The target was a bacterial HicB family antitoxin from a type II toxin-antitoxin system.

Target sequence: MSMSLKENIQAIIHRGEQQGYVAECLDINVVTQGETLDDVVYNLQEAVALHLEDENLTEFGLIDHPSILIKFELKFDSVPFLK

Starting nanobody, numbered sequentially along the chain: QVQLVESGGGLVQAGDSLRLSCAASGRTSSIKTVAWFRQAPGKEREFVAAITWKGGRTYYADSVRGRFTISKDNAKNTVNLRMNSLKSEDTAIYYCAATNSLILGGYNIGDYFDYWGQGTQVTVSS

This is the structural model for those sequences.
């Protein structure tokens, strides 16, 4: 079985240290920040598009027109019922 | 290894303009984002402005939007910050910082910058 190209760019969104949200890609060197979840997702899409513009996607191990798979990280210790 | 050197700081009066430059040397071909940060005495370092190398996308802190302009000169491998209408509140040490990540969105991102200059002092008197 030969190596297949990835269909997704993976990203993790987490809360910023003081406010807002940060999105970090795992497969490419892209980081974005936004005040709201909508802002950070929009910025992530624009940053990925800019990063990959005029690039050979197979060099990133990606198919043409990959999707972005987003994981949202919540800190376990911030859940109020944990005592 | 990337080295960043800031220049252009100094003492000016409120309302004046000043141009800071950040010269990058070493393995600069992988740099994707350059930013200016500043730190006033007794305050935390804060974001000022950033520019992406690819696409030339710029972002500014609210406190400087409309007064400061960040730009790049690919031929000289420099990033400039033109600061107009300076206020006493702009007094700080200004740091140039760079990263190999493409970063959009302009706040709370200092931890993503791996290369930092030594800083240049800007003092704005009333």
């Amino acid at each position: 079985m030969s190596m297949s190209l990835k269909e997704n760019i993976q990203a993790i969104i987490h809360r910023g240290e003081q406010q807002g949200y940060v999105a970090e890609c795992l497969d490419i060197n892209v980081v974005t920040q936004g005040e709201t979840l909508d802002d950070v997702v929009y910025n992530l899409q624009e940053a990925v598009a800019l990063h990959l513009e005029d690039e050979n996607l197979t060099e990133f191990g990606l198919i043409d027109h990959p999707s972005i798979l987003i994981k949202f990280e919540l800190k376990f210790d911030s859940v109020p019922f944990l005592k | 290894q990337v080295q960043l050197v800031e220049s252009g700081g100094g003492l000016v009066q409120a309302g004046d303009s000043l141009r800071l430059s950040c010269a990058a040397s070493g393995r600069t071909s992988s740099i994707k984002t350059v930013a200016w940060f500043r730190q006033a005495p007794g305050k935390e370092r804060e974001f000022v402005a950033a520019i992406t190398w690819k696409g030339g996308r710029t972002y500014y802190a609210d406190s400087v939007r409309g007064r400061f302009t960040i730009s790049k000169d690919n031929a000289k491998n420099t990033v400039n910050l033109r600061m107009n209408s300076l206020k006493s509140e702009d007094t700080a040490i200004y740091y140039c910082a760079a990263t190999n990540s493409l970063i959009l969105g302009g706040y709370n991102i200092g931890d993503y910058f791996d290369y930092w200059g030594q800083g240049t002092q800007v003092t704005v008197s009333s």

Every structure and binding outcome here was computed, and none was measured.

We begin in the binder's CDR3, with N108S and Y112E. Asn108 only grazed the target's Gln18 and Gln33, while Tyr112 lay against Val22, Glu24 and Val31 and hydrogen-bonded to Glu24. Carrying both replacements, the nanobody was predicted to bind more weakly than the reference, our best design so far and at this point the starting one. The variant had no reliable pose. Putting a carboxylate beside the target's Glu24 was a plausible cause, although the two replacements could not be separated.

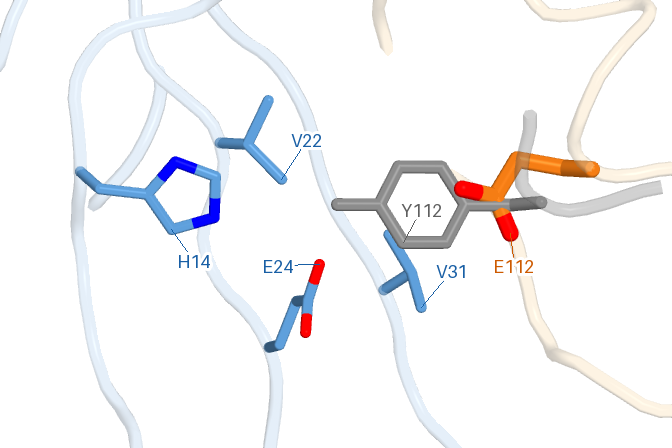
Y112E with the target's His14, Val22, Glu24 and Val31, showing the old side chain in gray, the new one in orange and target residues in blue. Here and below, any dashes link polar atoms that lie close in one sampled model; the description keeps to bonds found in a majority of the models.

Next came L104F and I109L, also in CDR3. Leu104 made backbone-to-backbone hydrogen bonds with the target's Val31 and Gln33 and rested on Glu46 and Ala47, while Ile109 touched Gln33. Here the pair raised predicted binding, and the variant became the reference. Phe104 kept the backbone bonds and also reached the target's Thr32 and Leu50, and Leu109 added Val22. Both probably buried more nonpolar surface, so neither can take sole credit.

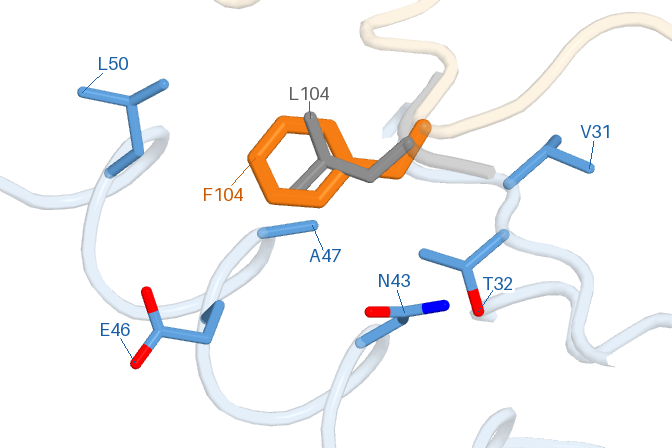
L104F with the target's Val31, Thr32, Asn43, Glu46, Ala47 and Leu50.

Y112D, on its own, removed the tyrosine that covered the target's Val22 and Val31 and bonded to Glu24. Following this replacement, the target was expected to be bound far worse than by the reference. No dependable pose emerged. A short, acidic side chain could presumably neither cover the valines nor sit comfortably beside a glutamate.

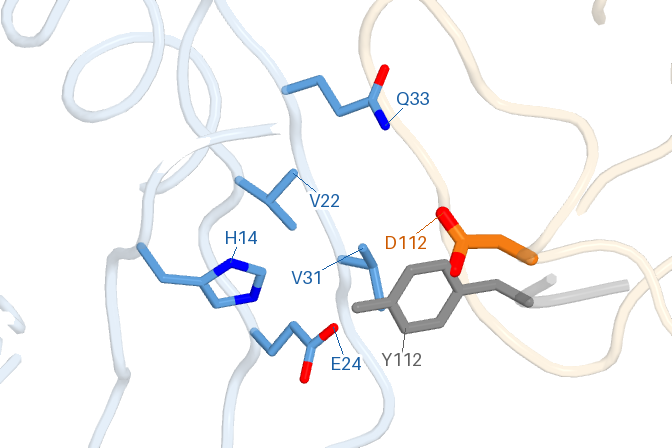
Y112D with the target's His14, Val22, Glu24, Val31 and Gln33.

L102K and G106A were then made together in CDR3. Leu102 paired its backbone with the target's Asn29 and Val31 and nestled among Val30, Ala47, Leu50 and His51. The backbone of Gly106 bonded to Gln33. With these replacements, the nanobody was predicted to be a far weaker binder than the reference. Its position on the target was uncertain. Lysine may have brought charge into a largely nonpolar site, or alanine may have strained a loop that needed glycine's flexibility.

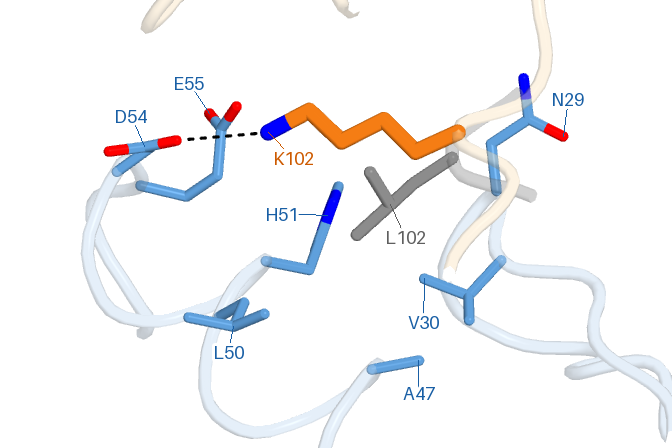
L102K with the target's Asn29, Val30, Ala47, Leu50, His51, Asp54 and Glu55.

F104Y added just a hydroxyl to the ring that touched the target's Thr32, Glu46, Ala47 and Leu50. Here the replacement lowered predicted binding. Tyr104 reached the target's Asn43 but left Leu50, and both it and the binder's Gly106 lost their backbone bonds to Gln33. Accommodating the hydroxyl probably shifted the ring and pulled the loop away from the target's strand.

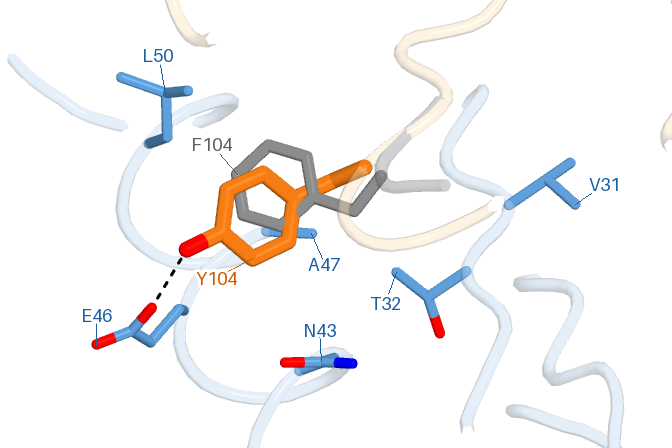
F104Y with the target's Val31, Thr32, Asn43, Glu46, Ala47 and Leu50.

N108D changed an asparagine that only brushed the target's Gln18 and Gln19. Following it, the target was predicted to be bound better, and this variant took over as the reference. Asp108 settled against the target's Gln18, but it also lay near Glu17, which carries the same charge. The contacts do not readily explain the gain.

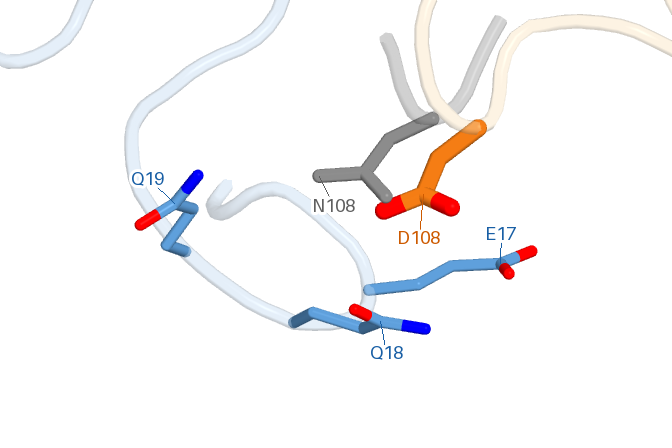
N108D with the target's Glu17, Gln18 and Gln19.

The next variant combined G55K in CDR2 with G105Y in CDR3. These glycines had only glancing contact with the target, at Leu50 and Gln33 respectively. Carrying the pair, the nanobody was expected to bind less well than the reference. Lys55 lay against the target's Leu50 and Glu53 and bonded to the Glu53 backbone, Tyr105 met Asn43, and further contacts appeared nearby. However, the binder's Lys54 lost its packing against Leu50 and its bonds to the backbone of Leu50 and His51. The new contacts may not have repaid that loss.

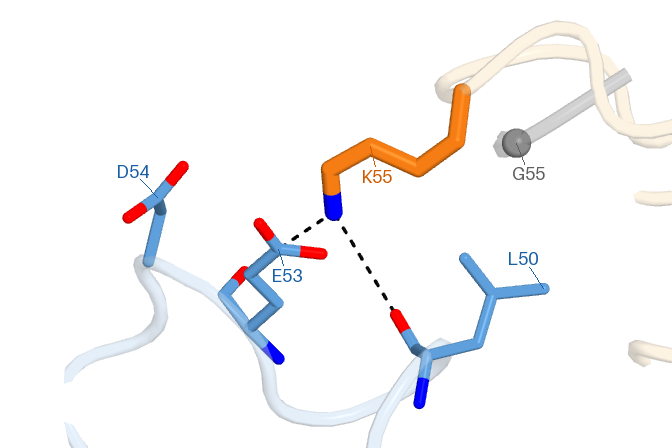
G55K with the target's Leu50, Glu53 and Asp54.

F104V and L109F made one side chain smaller and another larger. Phe104 spanned the target's Thr32, Glu46, Ala47 and Leu50, and Leu109 touched Val22 and Gln33. Here modelled binding fell sharply. Val104 kept its backbone bonds, but its side chain reached only Ala47, while Phe109 found the same partners as leucine. Lost packing at position 104 was the likelier cause, though it was not isolated.

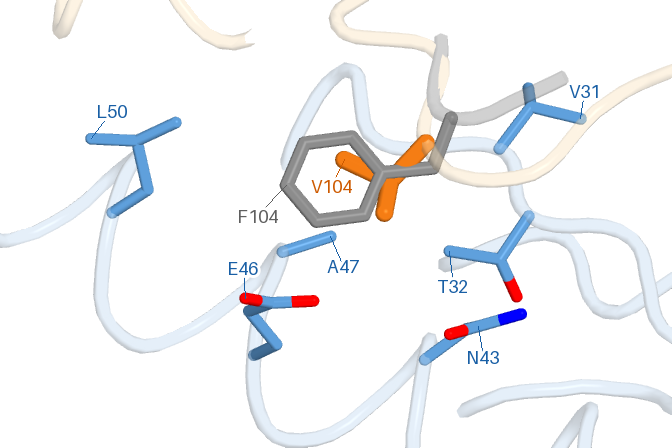
F104V with the target's Val31, Thr32, Asn43, Glu46, Ala47 and Leu50.

L109N swapped the leucine lying on the target's Val22 and Gln33 for a polar residue of similar size. Following this single replacement, the target was predicted to be held far less well than by the reference. Asn109 left both partners and merely skimmed the target's Glu17. That suggests the patch needed a hydrophobic side chain.

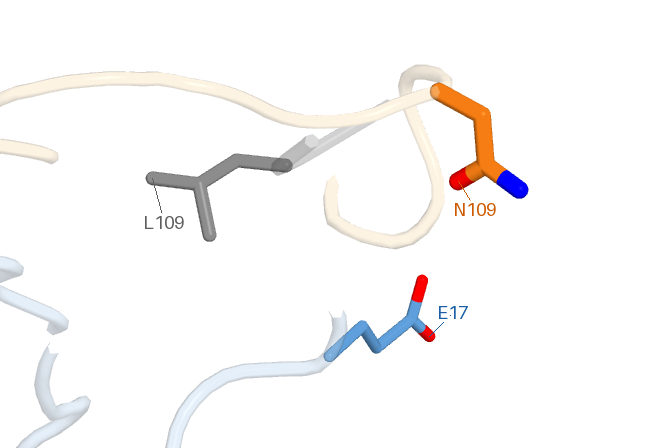
L109N with the target's Glu17, the old binder laid onto the new pose.

R57Y in CDR2 came with F104M. Arg57 formed a salt bridge with the target's Glu46, a residue that Phe104 also touched, along with Thr32, Ala47 and Leu50. Carrying both, the nanobody was a much weaker binder than the reference in the predictions. Tyr57 hydrogen-bonded to Glu46 and met Leu50, but the charge pairing was gone, and Met104 missed Thr32 and Leu50. The binder's Lys54 and Gly106 also lost bonds, to the target's His51 and Gln33 respectively. Either replacement could have been responsible.

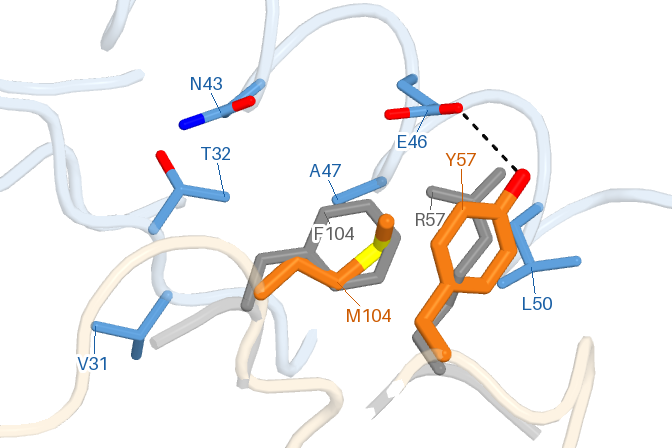
F104M and R57Y with the target's Val31, Thr32, Asn43, Glu46, Ala47 and Leu50.

Then came K32E in CDR1, together with D108Y. The binder's Lys32 made faint contact with the target's His51, and Asp108 sat against Gln18, near Glu17. Here the pair greatly lowered predicted binding. Glu32 found no lasting partner, and Tyr108 traded Gln18 for a backbone bond to Gln33. Meanwhile the binder's Lys54 lost its bond to the target's Leu50 and its hold on Glu53. A new negative charge near this acidic region may have unsettled CDR2, but the tyrosine could also have contributed.

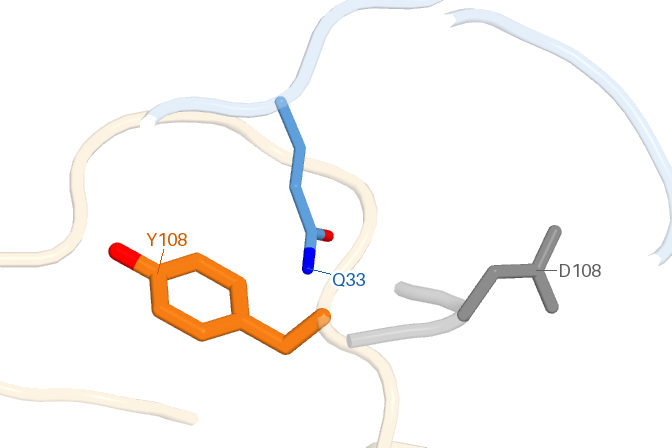
D108Y with the target's Gln33, the old binder laid onto the new pose.

Y112I put an aliphatic side chain in place of the tyrosine, which in this reference touched the target's Glu24 and Val31 and hydrogen-bonded to Glu24. Following it, the target was expected to be bound much worse. Ile112 retained only Val31. Taken with the acidic replacements, this suggests the site wanted both a broad ring and a hydrogen-bond donor for Glu24.

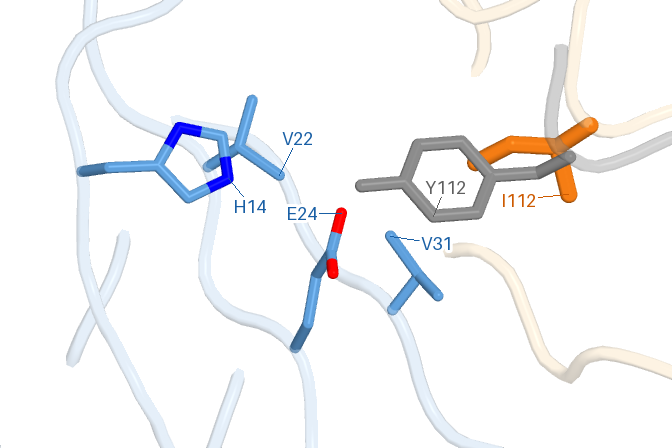
Y112I with the target's His14, Val22, Glu24 and Val31.

L102S and F104N made two hydrophobic residues polar. Between them, Leu102 and Phe104 covered the target's Thr32, Glu46, Ala47, Leu50 and His51, while their backbones paired with Asn29, Val31 and Gln33. Carrying these replacements, the nanobody was predicted to bind far more weakly than the reference. It could not be placed with confidence. Serine and asparagine can make the same backbone bonds, so the missing nonpolar bulk was probably what mattered.

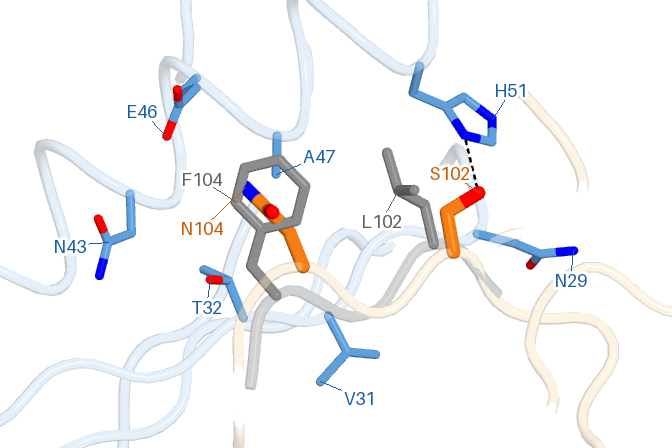
F104N and L102S with the target's Asn29, Val31, Thr32, Asn43, Glu46, Ala47 and His51.

L102I and F104L changed the same two residues, which shared the target's Ala47 and Leu50, but kept them hydrophobic. Here computed binding went down. Ile102 reproduced leucine's contacts, whereas Leu104 fell short of the target's Thr32 and Leu50. The binder's Thr52 picked up Leu50, but Gly106 lost its bond to Gln33. This points toward the missing ring, without clearing the isoleucine.

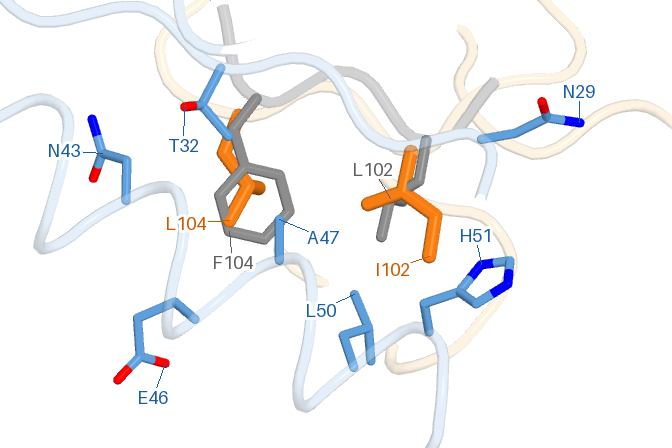
F104L and L102I with the target's Asn29, Thr32, Asn43, Glu46, Ala47, Leu50 and His51.

F104L was also paired with G106N. Both original residues bonded through their backbones to the target's Gln33, and the phenylalanine ring reached from Thr32 to Leu50. Following these replacements, the target was predicted to be bound far worse than by the reference. Leu104 kept its backbone bond to Val31 and exchanged the one to Gln33 for one to Thr32, but its side chain met only Ala47. Asn106 had no stable contact. Losing the glycine may have distorted a loop already weakened by losing the ring.

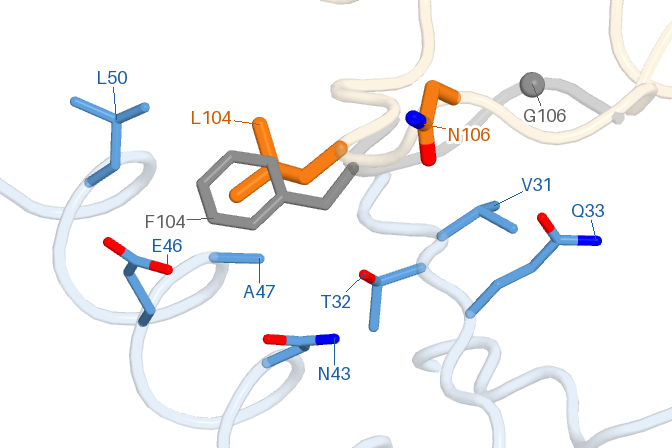
F104L and G106N with the target's Val31, Thr32, Gln33, Asn43, Glu46, Ala47 and Leu50.

S101I and Y107R were both in CDR3. Ser101 touched the target's Asn29, while Tyr107 lay against Gln33 and bonded to it through its backbone. Carrying the pair, the nanobody was predicted to be a stronger binder, and it became the reference. Ile101 extended over the target's Asn29, Val30 and Val31, and the binder's Leu102 regained contact with Val30. Arg107 kept the backbone bond, touched Gln19 and formed a salt bridge with Glu35. Added nonpolar packing and a complementary charge may both have helped.

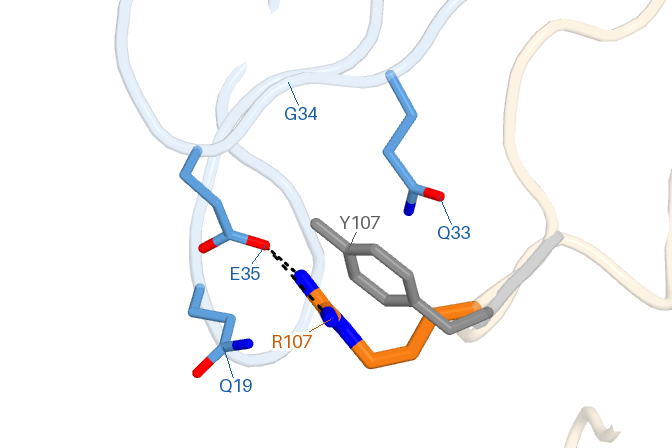
Y107R with the target's Gln19, Gln33, Gly34 and Glu35.

That variant was the best overall, carrying S101I, L104F, Y107R, N108D and I109L. It had a confidently modelled interface and was predicted to bind far better than the starting nanobody.

Final sequence: QVQLVESGGGLVQAGDSLRLSCAASGRTSSIKTVAWFRQAPGKEREFVAAITWKGGRTYYADSVRGRFTISKDNAKNTVNLRMNSLKSEDTAIYYCAATNILIFGGRDLGDYFDYWGQGTQVTVSS

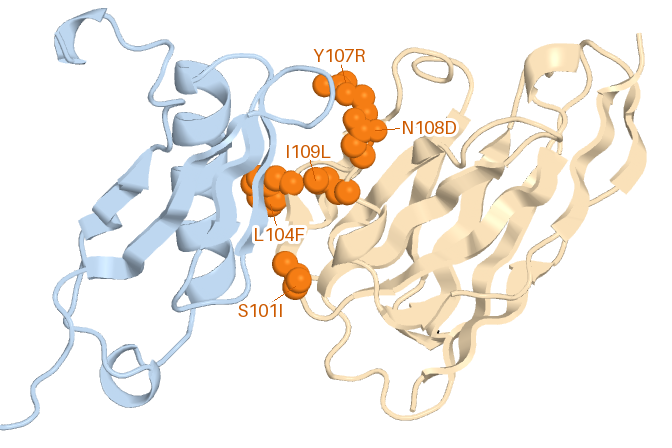
The whole final complex, with the target in pale blue, the binder in pale orange and the side chains that differ from the start as orange spheres.

So what did this target want? The predictions favored a CDR3 that paired its backbone with the target's Asn29, Val31 and Gln33 and set hydrophobic side chains against the neighboring helix. On the binder, that meant leucine at 102, phenylalanine at 104 and, probably, glycine at 106. Beside that core, they favored a nonpolar residue such as leucine at 109 and tyrosine at 112, covering the target's Val31 while bonding to Glu24. Isoleucine at 101 and arginine at 107 were favored as a pair, and aspartate at 108 for unclear reasons.

Around the edge, the favored designs matched the target's Glu35 and Glu46 with the binder's Arg107 and Arg57, and kept Lys54 bonded to the target's backbone around Leu50 and Glu53. The predictions argued against polar or charged residues at binder positions 102 and 104, a smaller side chain or an added hydroxyl at 104, a polar residue at 109, an acidic or aliphatic one at 112, and new contacts that displaced Lys54.